# Side-chain replacements in a minibinder against a DUF5663 protein

The starting design is a 65-residue, three-helix minibinder that sits against a largely helical site on a DUF5663 domain-containing protein from Mycobacteriaceae.

Target sequence: MLELDDAFLADVGLAELPATEKKSLLKHLDEELELRVGAALSDSLRDEQLREFESIINRDYETIVDWLEANAPEYRSDKIYQRMAASFVRVPEADLVCEYVSTKWLDVNCPDYKAVVARIFAELMVELHSDAPKLLGKLRS

Starting binder: MADFEEKAMAYLILLMDIDSLSEEERELLEELERELKENYADEVAEFFANGESAMGEFEERYRNQ

Backbone model:
Amino acid sequence: MLELDDAFLADVGLAELPATEKKSLLKHLDEELELRVGAALSDSLRDEQLREFESIINRDYETIVDWLEANAPEYRSDKIYQRMAASFVRVPEADLVCEYVSTKWLDVNCPDYKAVVARIFAELMVELHSDAPKLLGKLRS
Amino acid sequence: MADFEEKAMAYLILLMDIDSLSEEERELLEELERELKENYADEVAEFFANGESAMGEFEERYRNQ
Repeated sequence: MLELDDAFLADVGLAELPATEKKSLLKHLDEELELRVGAALSDSLRDEQLREFESIINRDYETIVDWLEANAPEYRSDKIYQRMAASFVRVPEADLVCEYVSTKWLDVNCPDYKAVVARIFAELMVELHSDAPKLLGKLRS
Repeated sequence: MADFEEKAMAYLILLMDIDSLSEEERELLEELERELKENYADEVAEFFANGESAMGEFEERYRNQ
């Protein structure tokens, strides 16, 4: 469960919040999730891996093509790529390849990243259940 | 805006494990796929046209700490 939306708020007992407070809380949780995931991934990677990933997310196409040839040369027949292309319907192939490599790179270099995201999401859920009044006070400040 | 970016990231994470998804995870993948295709096509296209990456946002936020 990776969605931070109104259904999520209802599950943690916050369905009755005013709309502005719900929006502020969801924004804060989204920012906190991104921060914690980024920190955890950075801690698990070597400097060389981080430099490579940075080049890929910055669209260094020579790096991307070299990586793709070495690691996924048959990407057009990969059902993962095919579903990306079907979902991101207006995105040119060059941009799809960049995002595919970014995503595949994590699978290869940080195979636990899905578990990291799930763990941090679960931690945030526990914090909300335990500290909802504190979190609400923090947003109102 | 952050809403569609989180959906795209969640979609990509699930998609990488497509052969190992639980029934609940597969249903979520399909829902995210439909939403991104039907509800956010223009936003996603603009996002990628600006050279941005859903997975790159985690690195950017960490770096700015």

On binder helix 1, L12 and L15 lie against a patch formed by target I80, R83, M84 and F88, while Y11 hydrogen-bonds to target R83 and S87. Helix 2 gathers L36, V44 and F48 around target F88 and forms salt bridges with target R83 and R90. The turn into helix 3 hydrogen-bonds to target E99, and the rest of that helix reaches toward target E34, V37 and F53.

All structures and effects described here are computed, with each design judged at its predicted interface, and none is measured. Each mutant carries one replacement and is compared with the parent, the best design up to that point.

## A10->E

The replacement A10->E, in helix 1, is predicted to improve binding. The alanine touches target L2, whereas the glutamate gives up that contact and lies near target E3. Like charges normally repel, so the contacts do not explain the gain. This mutant becomes the parent.

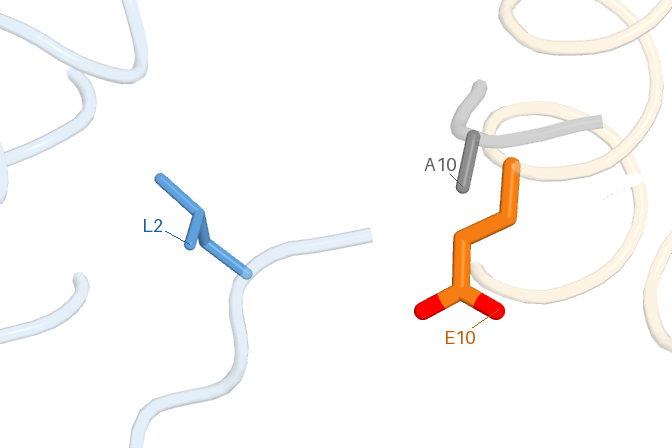
A10->E beside target L2, with the old side chain in gray, the new one in orange and target residues in blue. Throughout, dashed lines are the polar contacts of just the one model drawn; the text follows the consensus of the predictions, so the two can differ.

## K37->R

With K37->R in helix 2, predicted binding is essentially unchanged. Arginine keeps the lysine's contacts with target S87 and V89 and adds a hydrogen bond between its backbone and that of S87, while binder Y62 loses touch with target G38. The two long, positive side chains seem interchangeable here, and the parent keeps K37.

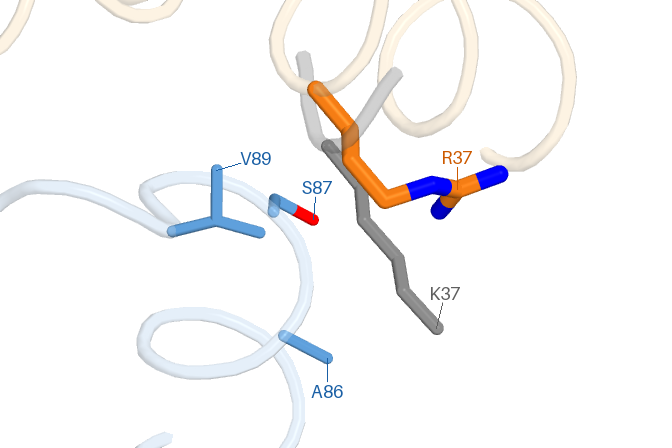
K37->R with target A86, S87 and V89.

## F58->W

The mutant F58->W is predicted to bind more tightly. The phenylalanine, in helix 3, rests against target E34 and V37. Tryptophan instead reaches target L41, F53, L106 and Y113, and hydrogen-bonds to Y113. Binder Y62 takes over the contacts with E34 and V37, and binder E59 gains target I57, although binder M16 and E33 let go of target T103 and S87, respectively.

The larger indole ring probably fills this hydrophobic pocket better, and it has an NH group that phenylalanine lacks. W58 joins E10 in the new parent.

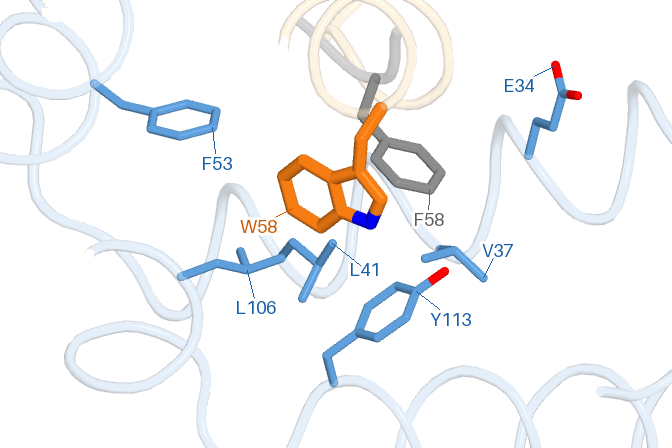
F58->W among target E34, V37, L41, F53, L106 and Y113.

## L36->F

For L36->F in helix 2, the predicted effect is negative. Both side chains touch target F88, but in the mutant binder L12 no longer does, while binder E33 regains target S87. The rigid ring may crowd a cluster that leucine already fits, so extra bulk costs a neighbour its contact. L36 stays.

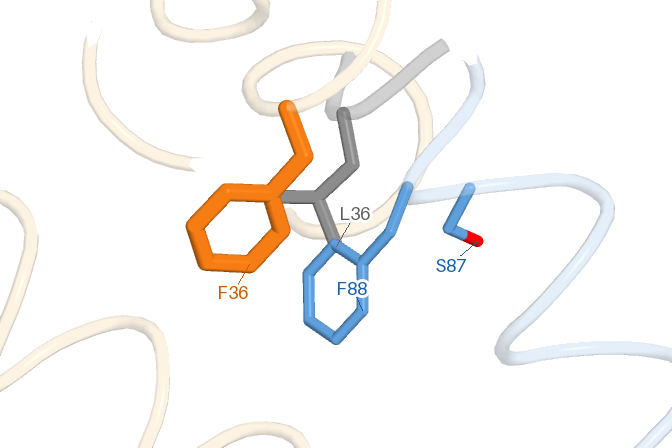
L36->F next to target S87 and F88.

## M16->Q

M16->Q is expected to reduce affinity sharply. In the parent, this helix 1 methionine lies against target L106, D107 and Y113. Glutamine touches only target T103, and the binder shifts, losing the salt bridge from its E25 to target K114 and the contact from its S53 to target I57. The two side chains are similar in length, which suggests that a polar amide is a poor substitute for methionine's nonpolar tip. M16 is retained.

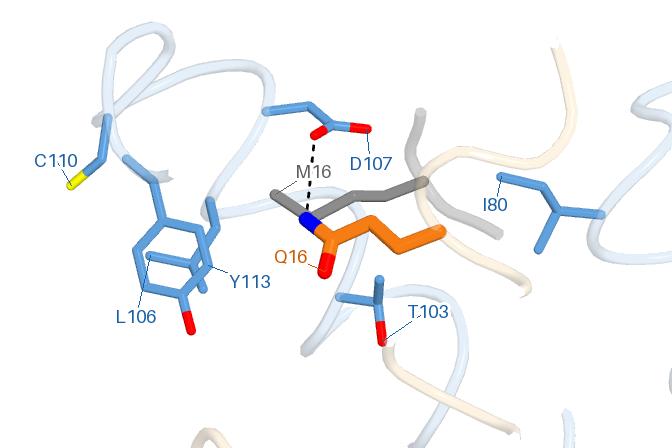
M16->Q with target I80, T103, L106, D107, C110 and Y113.

## E59->F

Predicted binding stays about level with E59->F in helix 3. The glutamate touches target F53 and I57, close to the like charge of target E54. Phenylalanine removes that charge and reaches target L45, L50, F53 and L106. However, binder W58 loses F53, binder Y62 loses its hydrogen bond to target Y113, and binder E60 now lies near E54. Gains and losses may cancel, and the parent keeps E59.

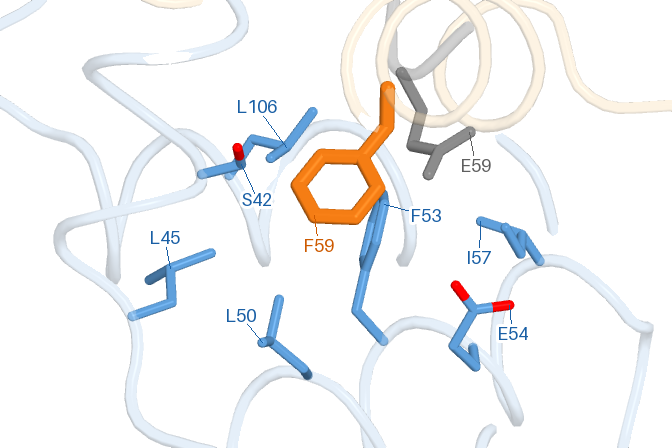
E59->F with target S42, L45, L50, F53, E54, I57 and L106.

## L15->F

Predicted binding is much weaker after L15->F in helix 1. The leucine nestles against target I80 and R83, but the mutant cannot be placed reliably on the target, so there are no new contacts to inspect. One possibility is that the space has no room for an aromatic ring. The leucine is kept.

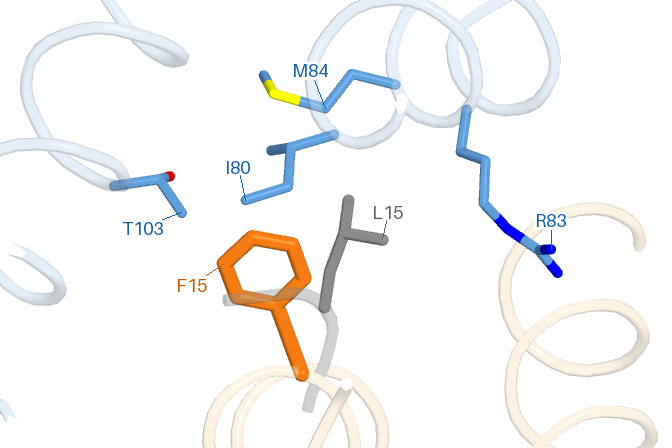
L15->F overlaid on the parent's pose, with target I80, R83, M84 and T103.

## Y62->I

The mutant Y62->I is predicted to bind far more weakly. In the parent, this helix 3 tyrosine spans target E34, V37, G38, L41 and Y113, and hydrogen-bonds to Y113. Isoleucine reaches only G38, and binder W58 also loses target F53. A short, branched side chain apparently cannot replace the ring's broad surface and polar hydroxyl. Y62 remains.

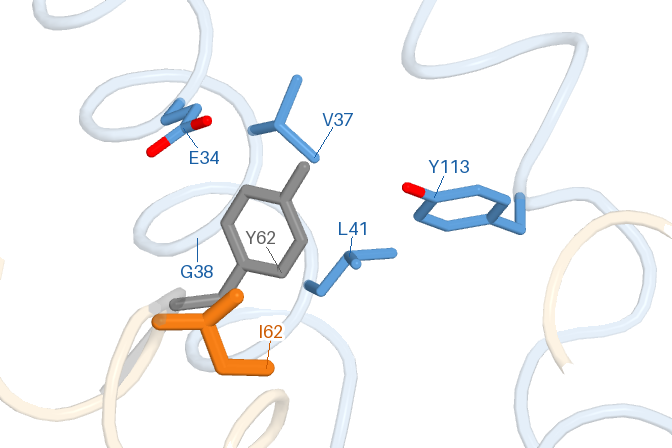
Y62->I among target E34, V37, G38, L41 and Y113.

## K37->I

K37->I has a strongly negative predicted effect. Where the lysine lies along target S87 and V89, the mutant adopts a different pose, with isoleucine against target A122 and M125. These contacts belong to another arrangement and do not add to the original interface. Since arginine is tolerated, length or positive charge may matter here. The parent is unchanged.

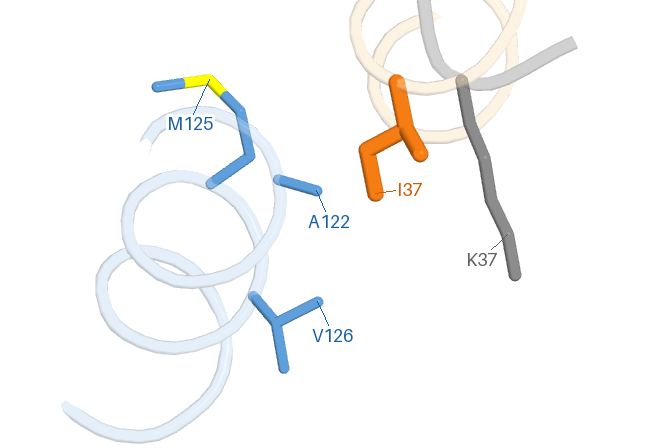
K37->I with the parent overlaid on the mutant's pose, near target A122, M125 and V126.

## K37->Q

With K37->Q, predicted binding is greatly reduced. No dependable pose emerges to compare with the lysine's contacts at target S87 and V89. Glutamine is polar and flexible, so those properties alone seem insufficient. The results at this position point to a long, positive side chain, although neither lysine nor arginine forms a salt bridge with the target that would explain the preference. K37 stays.

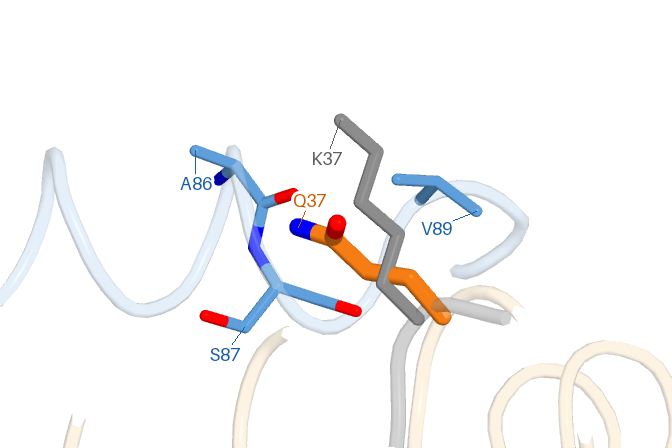
K37->Q overlaid on the parent's pose, with target A86, S87 and V89.

## I18->L

I18->L, in the loop after helix 1, makes little difference to predicted binding. Isoleucine touches target K79 and R83, while leucine touches only R83. Both can lie against the hydrocarbon stem of a basic side chain, and the K79 contact appears to contribute little. The parent keeps I18.

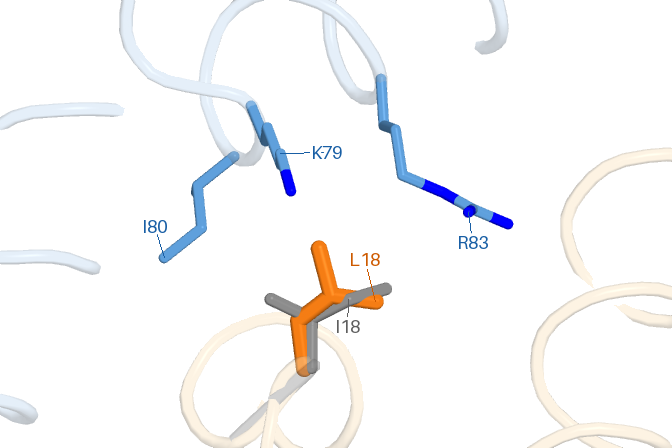
I18->L beside target K79, I80 and R83.

## E59->M

The mutant E59->M is predicted to bind about as tightly as the parent. Methionine keeps target F53, drops I57 and removes the charge near E54. Binder M55 gains target T103, but binder M16, W58 and R61 lose contacts with target Y113, F53 and E34, respectively. As with phenylalanine, a hydrophobic side chain here comes at the expense of the W58 contact, perhaps because they compete for F53. E59 is retained.

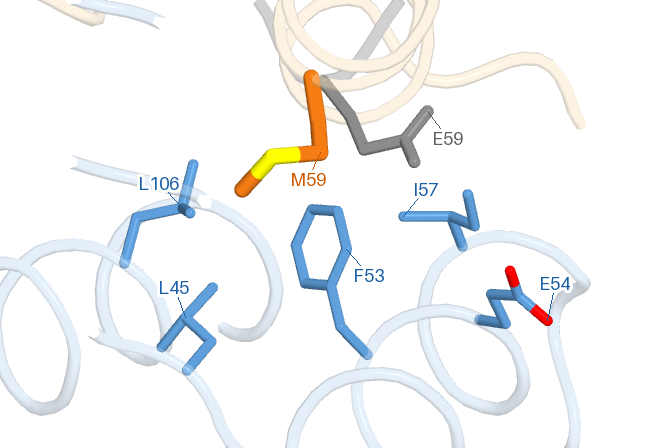
E59->M with target L45, F53, E54, I57 and L106.

## S53->A

S53->A is expected to reduce affinity substantially. The serine, in the loop before helix 3, touches target I57 and hydrogen-bonds to target E99, as do the backbones of binder A54 and M55. The mutant's placement is too uncertain to read. Alanine differs only by lacking the hydroxyl, so that group plausibly helps secure the turn against E99. The serine stays.

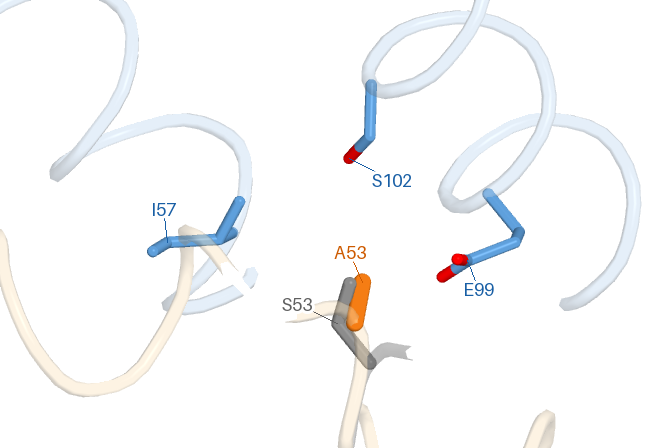
S53->A overlaid on the parent's pose, with target I57, E99 and S102.

## A41->P

Predicted binding falls steeply with A41->P in helix 2. Alanine touches target R90, whereas proline has no consistent partner on the target. The pose shifts, and binder Y11 loses its hydrogen bonds to target R83 and S87. Proline restricts the backbone and lacks an amide hydrogen, so it may distort the helix, with effects well beyond its own position. A41 is kept.

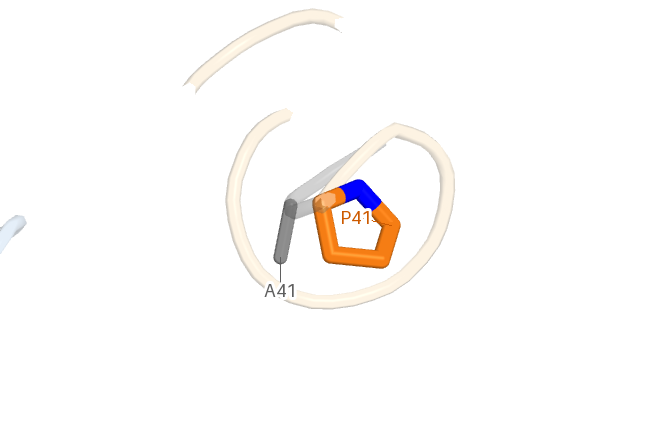
A41->P with the parent overlaid on the mutant's pose, and no target residue near enough to draw.

## E25->L

For E25->L, also in helix 2, the predicted effect is large and negative. The glutamate forms a salt bridge with target K114, which leucine cannot do. The mutant has no trustworthy pose, so the cause is uncertain, but this charge pair may help hold the binder in position. E25 remains.

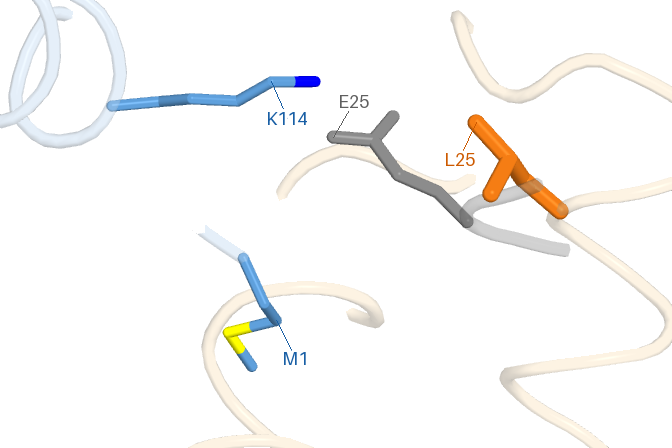
E25->L overlaid on the parent's pose, with target M1 and K114.

## A41->L

A41->L leaves predicted binding much weaker. The alanine fits against target R90, while the leucine mutant yields no reliable arrangement. Leucine forms helices readily, so its bulk is the likelier problem. Together with the proline result, this suggests a need for a residue that is both small and suited to a helix. The parent keeps A41.

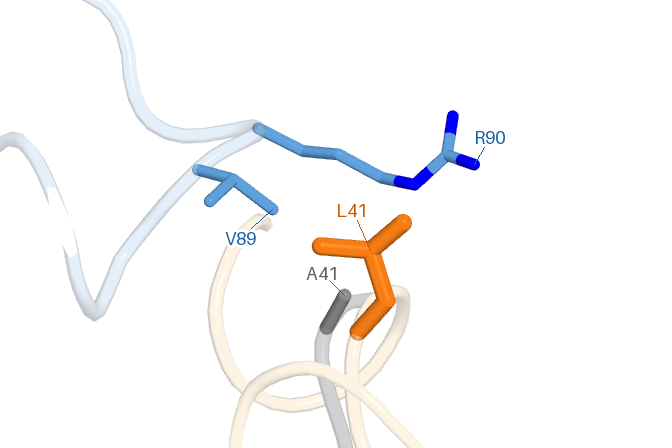
A41->L overlaid on the parent's pose, with target V89 and R90.

## G56->I

The mutant G56->I is predicted to bind much more weakly. This helix 3 glycine only grazes target I57, and with isoleucine the complex cannot be modelled with confidence. A light contact need not mean spare room: glycine may be what allows the helix to approach so closely. G56 stays.

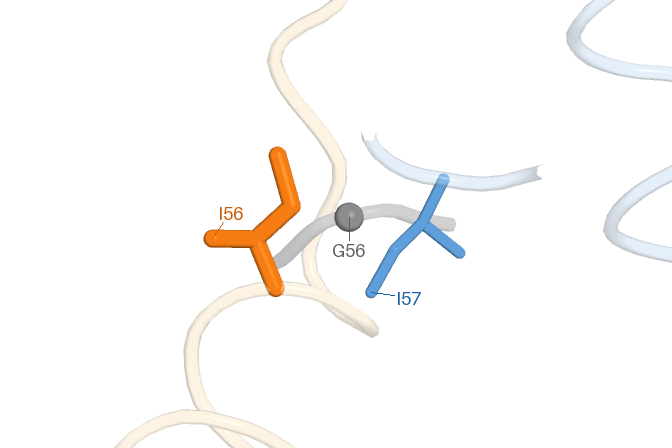
G56->I beside target I57.

## The resulting design

The best design overall carries A10->E and F58->W. It is predicted to bind far more tightly than the starting design, and its interface is modelled with confidence.

Final binder: MADFEEKAMEYLILLMDIDSLSEEERELLEELERELKENYADEVAEFFANGESAMGEWEERYRNQ

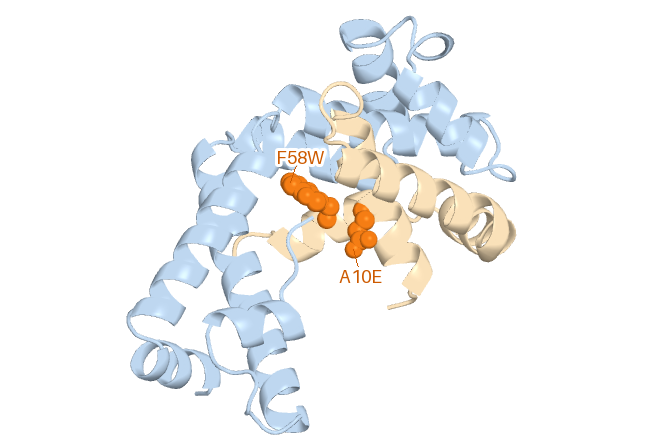
The whole final complex, with the target in pale blue, the binder in pale orange and the side chains that differ from the start as orange spheres.

## What this target wants from a binder

The predictions favor large aromatic side chains on binder helix 3: W58 in the pocket of target L41, F53, L106 and Y113, and Y62 beside it, both hydrogen-bonding to Y113. Elsewhere they favor nonpolar side chains of moderate size, with binder M16 against target L106 and Y113, L15 against target I80 and R83, and L36 against target F88. Binder Y11, L12, V44 and F48 also surround F88, though their importance is untested.

Among polar residues, the predictions favor binder S53 at target E99, binder E25 opposite target K114, and lysine or arginine at binder position 37. Glutamate is preferred to alanine at binder position 10 for reasons the contacts leave open, while positions 18 and 59 tolerate the alternatives tried.

On the same computed evidence, avoid bulk at binder positions 41 and 56, proline at 41, phenylalanine at 15 or 36, a polar amide at 16 and a short, branched side chain at 62. A larger side chain seems to help where it fills a pocket while its neighbours keep a good fit.